Varying a minibinder against a flavodoxin-like protein

The surface this binder covers is made mostly of loops. They belong to a flavodoxin-like domain-containing protein from Methanopyri, and they display aromatic and aliphatic side chains alongside several lysines and arginines. The binder is a helical miniprotein of 86 residues.

Target sequence: MRPVVFYYSETGNTEKVARAVCEATDGSMKRIETGAEDLVEGEPVFVGTPVHAFKPAKPVMRFIKENDWDGVKAAVFCTYSLYPGKTLRWMRERIERDGGEVLGELKVKGRHPVVPFLARGRPDERDLEKAASWARKVLKRV

Starting binder sequence: NEEEIEPIMDEEIKKLEDRFEKLASGAVSKAEEKRQLKNYYNFVKQAVKSMKGDERFEKYPANMERLKRLEKLEDKLQERLDELAN

Co-folded model of the target and the binder:
């Protein structure tokens, strides 16, 4: 089972986590740009976002709204500096309303781009190992 | 579990508090202080707003203490920015 890791990242924080997840699961990774994807029933999907204004980044919200999640097994993660807000809850609830199953959630500290001393040095190697371990556990539930 | 992020959140709040005090003590020019404090104010203001709108956050007493710290910091930031505007 080879997942696809969809992610959006402006500062590289979410990309680092996505890469750790991708490597741990022998999957592929794809940056969220535009348009709907052909999500395949039974193929696990990870979706990663930075926390923007305590919600998913707008490109990620659009990606989730524009795709058909019926029968899709998913897991969601975010990078944040102080407080993740309702980010993961928004993602889970929207995916599940469209017929998906969310198998896991993960929040990972990431340095803030405007307040740069918040979560400085994060994600670090321990954060990335936690993400890798989490992703392997998610796949066991597929 | 929201409680599992609590220790890290306290560290970040302290960093914000300490940074405010350092800037307010004259560590940089007034123009640079205003620029940095505006970013911190906007960030803290949005965090407080988001926390107040999240019933799961408000459920835990430790989080309410964190909110009080951030509300106090928001007030200090606003007051200082008003001083710098005059």
């Amino acid at each position: 089972m080879r997942p696809v890791v969809f992610y959006y990242s402006e500062t590289g924080n979410t990309e680092k986590v996505a890469r750790a997840v991708c490597e741990a699961t022998d999957g592929s990774m794809k940056r969220i740009e535009t348009g709907a994807e052909d999500l395949v029933e039974g193929e696990p999907v990870f979706v990663g976002t930075p926390v923007h204004a305590f919600k998913p980044a707008k490109p990620v919200m659009r990606f989730i709204k524009e795709n058909d999640w019926d029968g899709v097994k998913a897991a969601v993660f975010c990078t944040y500096s102080l407080y993740p807000g309702k980010t993961l809850r928004w993602m889970r609830e929207r995916i599940e309303r469209d017929g998906g199953e969310v198998l896991g959630e993960l929040k990972v500290k990431g340095r803030h781009p405007v307040v740069p001393f918040l979560a400085r040095g994060r994600p670090d190697e321990r954060d990335l190992e936690k993400a890798a371990s989490w992703a392997r556990k998610v796949l066991k539930r597929v | 579990n929201e409680e599992e992020i609590e220790p890290i959140m306290d560290e970040e709040i302290k960093k914000l508090e300490d940074r405010f005090e350092k800037l307010a003590s004259g560590a940089v020019s007034k123009a640079e202080e205003k620029r940095q404090l505006k970013n911190y104010y906007n960030f803290v203001k949005q965090a407080v707003k988001s926390m107040k709108g999240d019933e799961r956050f408000e459920k835990y007493p430790a989080n309410m203490e964190r909110l009080k710290r951030l509300e106090k910091l928001e007030d200090k930031l606003q007051e200082r920015l008003d001083e710098l505007a005059n």

All structures and binding effects here are computed estimates, which experiments would have to confirm. Each design is compared with its parent, the best design up to that point.

The first design carries Y40I, in the binder's second helix, and is predicted to bind more strongly than the starting sequence. Tyr40 lies against the target's Val115 and Phe117, while isoleucine keeps only the Phe117 contact. A compact nonpolar side chain may suit this hydrophobic loop better, though the contacts alone don't explain the gain. Y40I is carried forward.

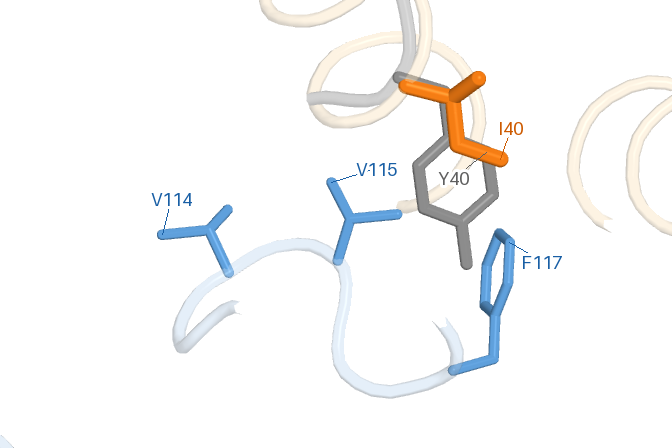
Y40I, with the old side chain in gray, the new one in orange, and the target's Val114, Val115 and Phe117 in blue. These views use one predicted model apiece and draw its polar contacts as dashes; a bond that most other predictions lack is treated as absent in the text.

In terms of predicted binding, R56Q/F57M, in the third helix, is neither a gain nor a loss. Glutamine replaces a positive charge close to the target's Arg89 with a hydrogen bond to it, and methionine takes over phenylalanine's contact with the target's Tyr83. The binder's Gly53 also gains a backbone hydrogen bond to the target's Lys86. Removing a repulsion looks attractive, but the two mutations could be individually neutral or could offset each other. The parent stays.

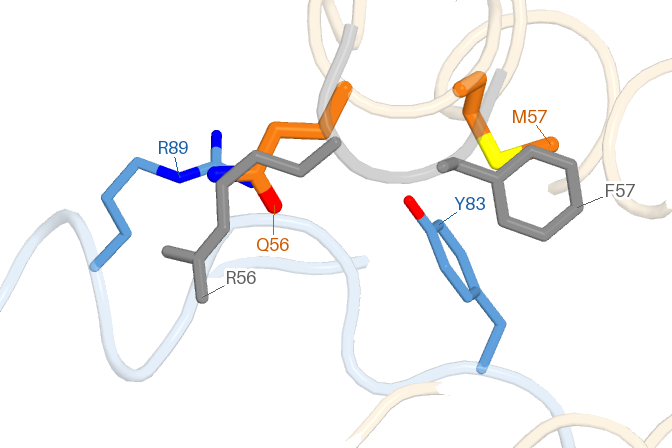
R56Q/F57M beside the target's Tyr83 and Arg89.

S50V, in the second helix, is predicted to be a wash. Serine touches the target's Phe54 and Tyr83, and valine only Phe54. Nearby, the binder's Asp54 loses its salt bridge to the target's Arg89, while the binder's Glu55 pairs with both that arginine and the target's Lys86. One acid may simply be standing in for another. The mutation is not kept.

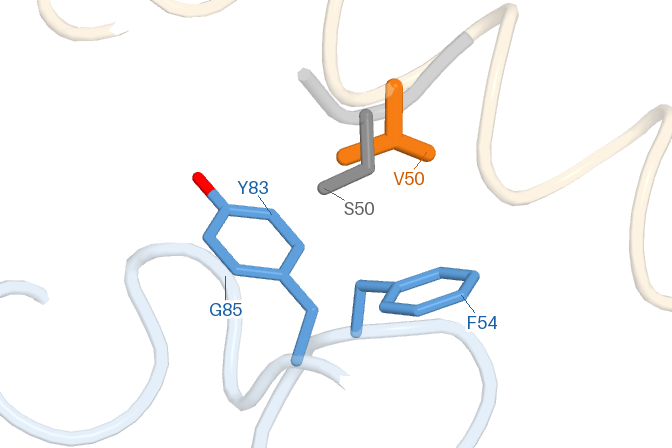
S50V with the target's Phe54, Tyr83 and Gly85.

What M51H produces in the model is much weaker binding. In the parent, Met51 of the second helix rests against the target's Tyr83. The variant cannot be placed on the target with confidence, so its contacts are unknown. Plausibly, a rigid, polar ring is a poor substitute for a flexible, nonpolar chain here. Methionine stays.

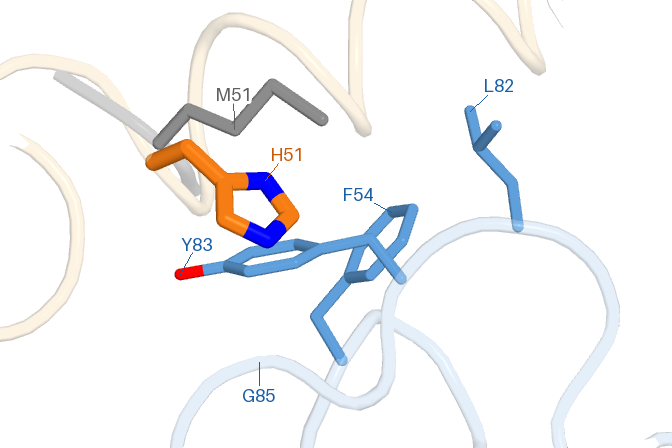
M51H laid onto the parent's pose, with the target's Phe54, Leu82, Tyr83 and Gly85.

As a variant of the parent, E12L is predicted to be a far weaker binder. Glu12, in the binder's first helix, forms a salt bridge with the target's Lys109, hydrogen-bonds to the backbone of its Ala119 and touches its Leu118. Leucine lies against the target's Leu82 and Leu118 but can make neither polar interaction. Hydrophobic contact apparently cannot repay the loss of the carboxylate, and the mutation is dropped.

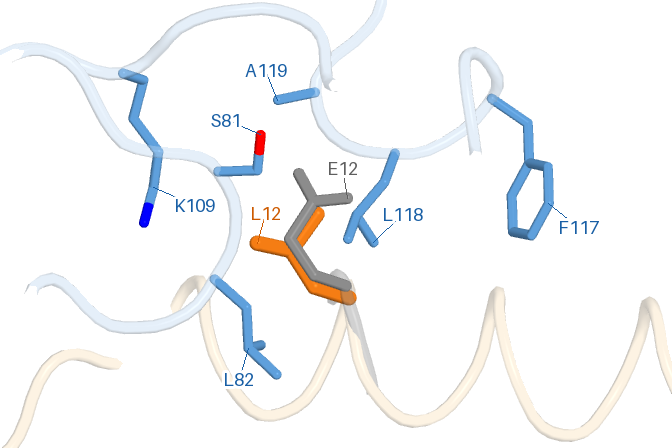
E12L among the target's Leu82, Lys109, Leu118 and Ala119.

With I8E, also in the first helix, the design is expected to bind more strongly than the parent. Isoleucine leans on the target's Lys109, whereas glutamate forms a salt bridge with the target's Arg122. The binder's Glu12 also gains packing against that lysine. An added negative charge facing this basic patch is the likely benefit. I8E joins Y40I in the parent.

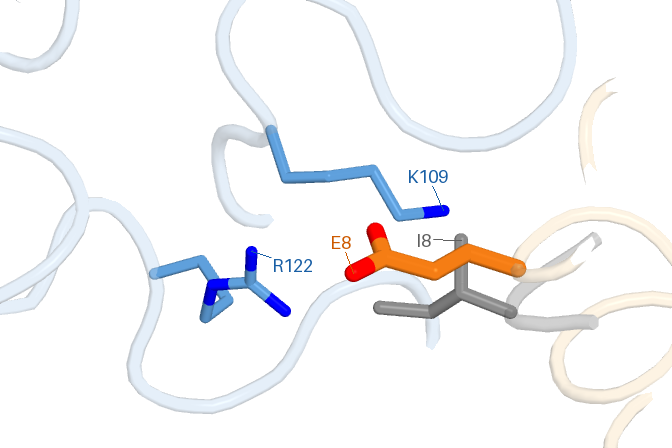
I8E with the target's Lys109 and Arg122.

For computed binding, Q46W is neither a step forward nor a step back. Glutamine and tryptophan both touch the target's Phe54 from the second helix. The large indole ring finds no additional partner, which may be why its extra surface brings nothing. The parent is unchanged.

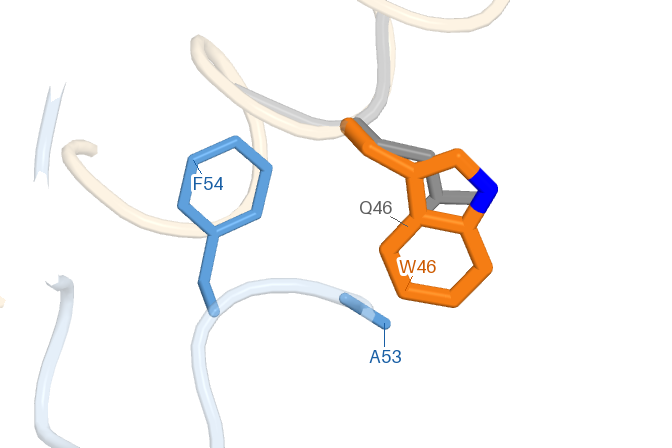
Q46W next to the target's Ala53 and Phe54.

E12D is likely an even trade, according to the prediction. The shorter acid keeps the salt bridge to the target's Lys109 and still touches its Leu82 and Leu118. It gives up the hydrogen bond to the target's Ala119 backbone, and the binder's Lys15 loses one to the target's Phe117 backbone. Set beside E12L, this suggests that the charge matters more than those hydrogen bonds. The parent keeps glutamate.

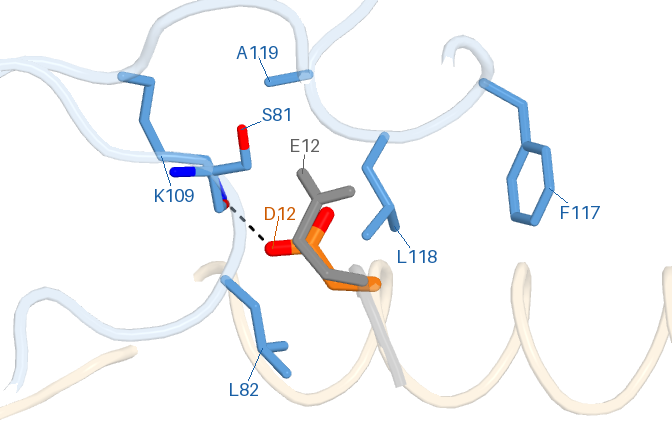
E12D among the target's Leu82, Lys109, Leu118 and Ala119.

What R19M/R56K yields is essentially unaltered predicted binding. In the first helix, methionine lies on the target's Phe117 as Arg19 did, so that contact seems not to need a charge. Lysine at position 56 leaves a positive charge beside the target's Arg89. The binder's Met9 picks up a contact with the target's Tyr83, to no evident net benefit. Neither mutation is kept.

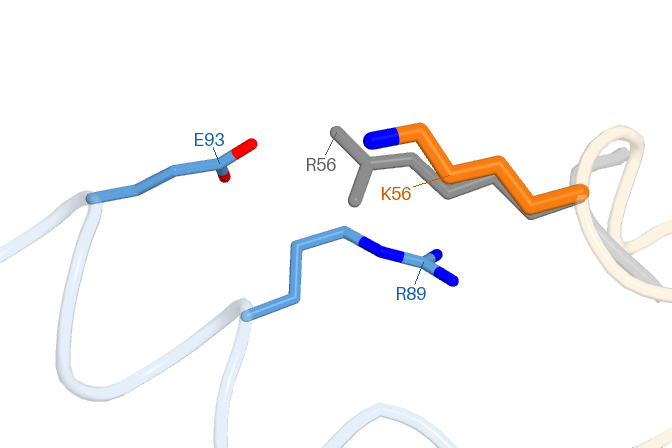
R56K with the target's Arg89 and Glu93.

The L16F variant is modelled as a weaker binder than its parent. Leu16, in the binder's first helix, sits against the target's Phe117 and Leu118. Phenylalanine touches both and reaches the target's Val115 too, but the binder's Lys15 loses its hydrogen bond to the Phe117 backbone. That bond also disappears with E12D at no apparent cost, so an awkward fit of the bulkier ring is the more plausible cause. Leucine stays.

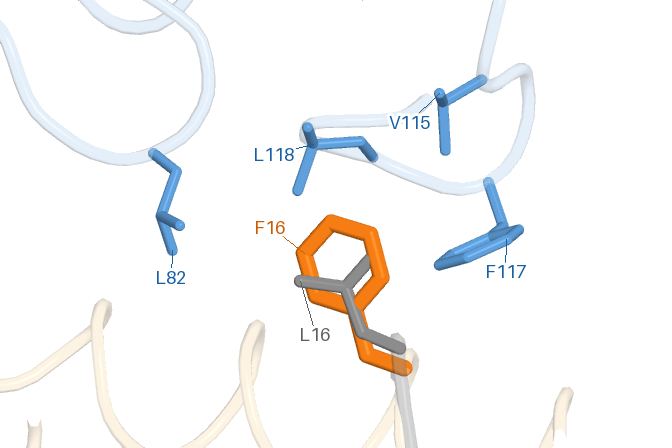
L16F with the target's Leu82, Val115, Phe117 and Leu118.

The design carrying K15Q/E58L is predicted to bind more strongly than the parent. Glutamine stays against the target's Phe117 without lysine's hydrogen bond to its backbone. Position 58, in the third helix, has no lasting contact with the target before or after. Elsewhere, the binder's Glu12 moves its hydrogen bond from the backbone of the target's Ala119 to that of Leu82. The binder's Met9 reaches the target's Tyr83, and the binder's Gly53 backbone bonds to the target's Lys86. A small resettling of the interface may explain the gain, but neither mutation can be credited alone. Both are carried forward.

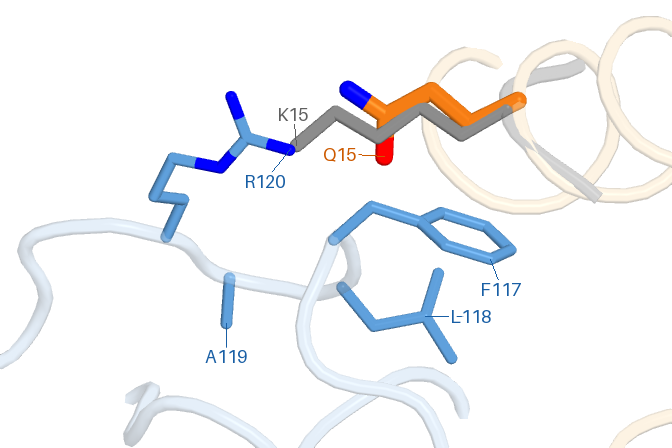
K15Q beside the target's Phe117, Leu118, Ala119 and Arg120.

In terms of predicted binding, E12V is a step backward. Valine touches only the target's Leu82, giving up the hydrogen bond to that residue's backbone, the salt bridge to the target's Lys109 and the contact with its Leu118. The binder's Glu6 now pairs with that lysine and hydrogen-bonds to the target's Tyr80, perhaps cushioning the loss. Position 12 again appears to need an acid, and glutamate remains.

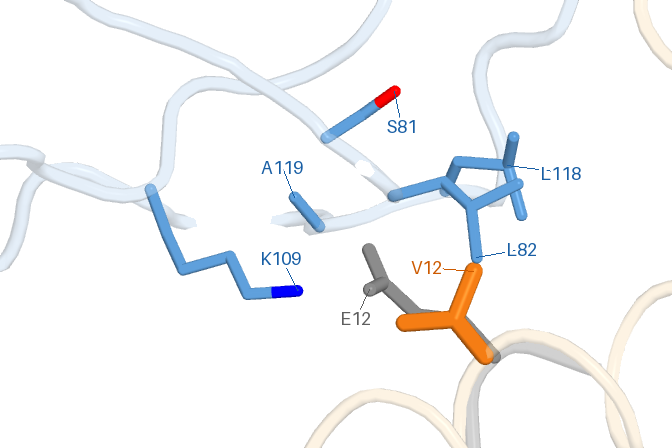
E12V with the target's Leu82, Lys109, Leu118 and Ala119.

M9R, in the first helix, is expected to be a wash. Methionine touches the target's Leu82 and Tyr83. Arginine keeps the Leu82 contact and hydrogen-bonds to its backbone, but leaves Tyr83 and brings a positive charge near the target's Lys107. Meanwhile, the binder's Glu3 makes a backbone hydrogen bond to that lysine, and the binder's Glu6 bonds to the target's Tyr80. Gains and losses may balance, and the parent stands.

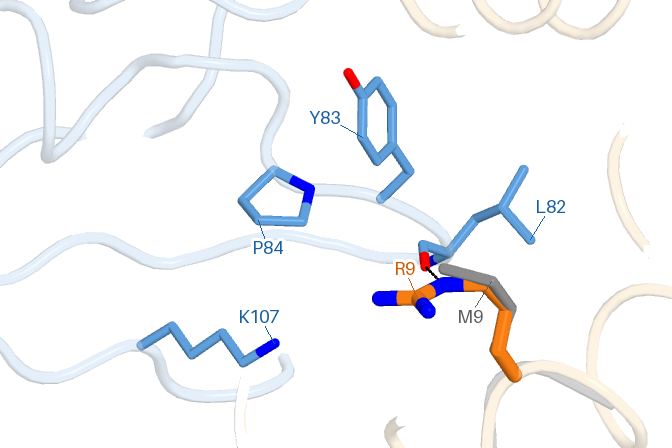
M9R among the target's Leu82, Tyr83, Pro84 and Lys107.

On its own, R56K produces no appreciable change in computed binding. Lysine, like arginine, rests against the target's Arg89 and holds a like charge close to it. The similar chemistry fits the similar result, and the mutation is set aside.

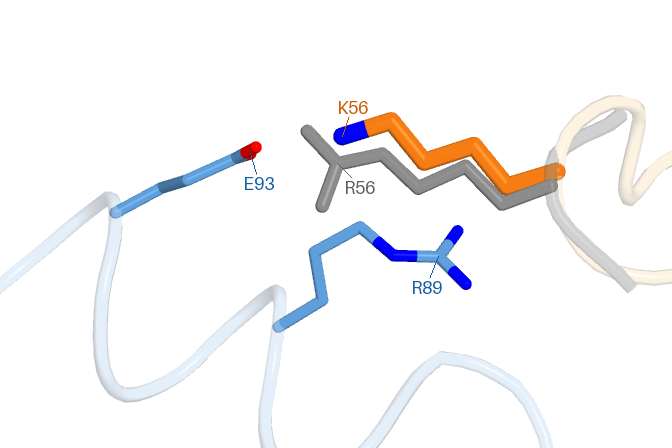
R56K near the target's Arg89 and Glu93.

As a variant of the parent, F43Y/F57N is a weaker binder in the prediction. The binder's Phe43, in the second helix, nestles among the target's Phe54, Leu82, His112, Val115 and Leu118. Tyrosine keeps these neighbors and hydrogen-bonds to the Leu82 backbone, while the binder's Glu12 switches from that backbone to the target's Ala119. At position 57, asparagine trades packing against the target's Tyr83 for a hydrogen bond to it. Both mutations put polar groups into hydrophobic contacts, where shedding water may cost more than a new bond returns. Either could be responsible, and neither is kept.

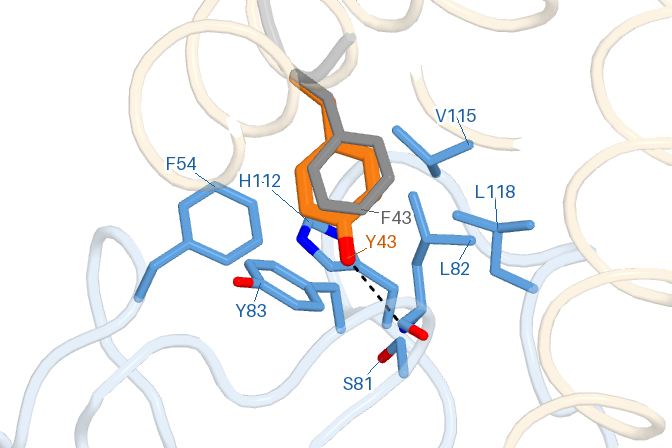
F43Y surrounded by the target's Phe54, Leu82, His112, Val115 and Leu118.

With Q46W/M51I, the design is predicted to bind about as strongly as the parent. Tryptophan touches the target's Phe54 but loses glutamine's contact with its Ala53, and isoleucine preserves methionine's contact with the target's Tyr83. The binder's Met9 leaves that tyrosine, while the binder's Glu6 gains a hydrogen bond to the target's Tyr80. Since Q46W alone is neutral in an earlier parent, position 51 seems to accept another nonpolar side chain far more readily than histidine. The parent is retained.

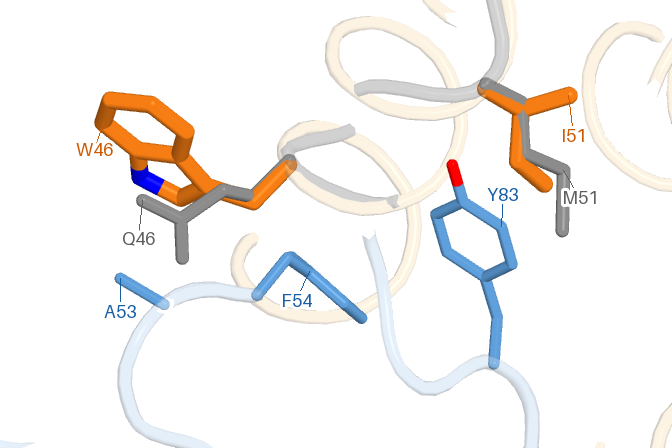
Q46W/M51I with the target's Ala53, Phe54 and Tyr83.

The best design of the series is I8E/K15Q/Y40I/E58L. It is predicted to bind far more strongly than the starting design, and its interface is modelled with confidence.

Final binder sequence: NEEEIEPEMDEEIKQLEDRFEKLASGAVSKAEEKRQLKNIYNFVKQAVKSMKGDERFLKYPANMERLKRLEKLEDKLQERLDELAN

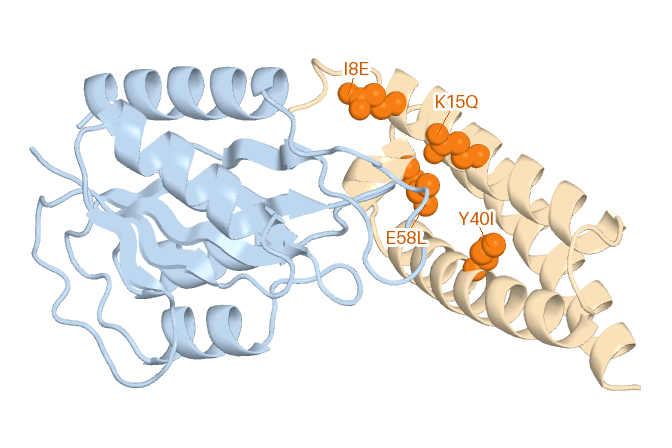
The whole final complex, with the target in pale blue, the binder in pale orange and the side chains of I8E/K15Q/Y40I/E58L as orange spheres.

Against this target, the predictions favor a hydrophobic center with acids facing the basic residues around it. The binder's Phe43 and Leu16 cover the target's Leu82 and Leu118, isoleucine is preferred to tyrosine at position 40 beside the target's Phe117, and nonpolar side chains at 51 and 57 meet the target's Tyr83. Position 12 calls for glutamate or aspartate opposite the target's Lys109, and position 8 does better with a glutamate that reaches the target's Arg122. The binder's Gln15 and Leu58 are favored as a pair, while its positions 9, 19, 46, 50 and 56 tolerate the substitutions tried. The predictions argue against a hydrophobic residue at 12, histidine at 51, phenylalanine at 16, and adding polar groups at 43 and 57 together.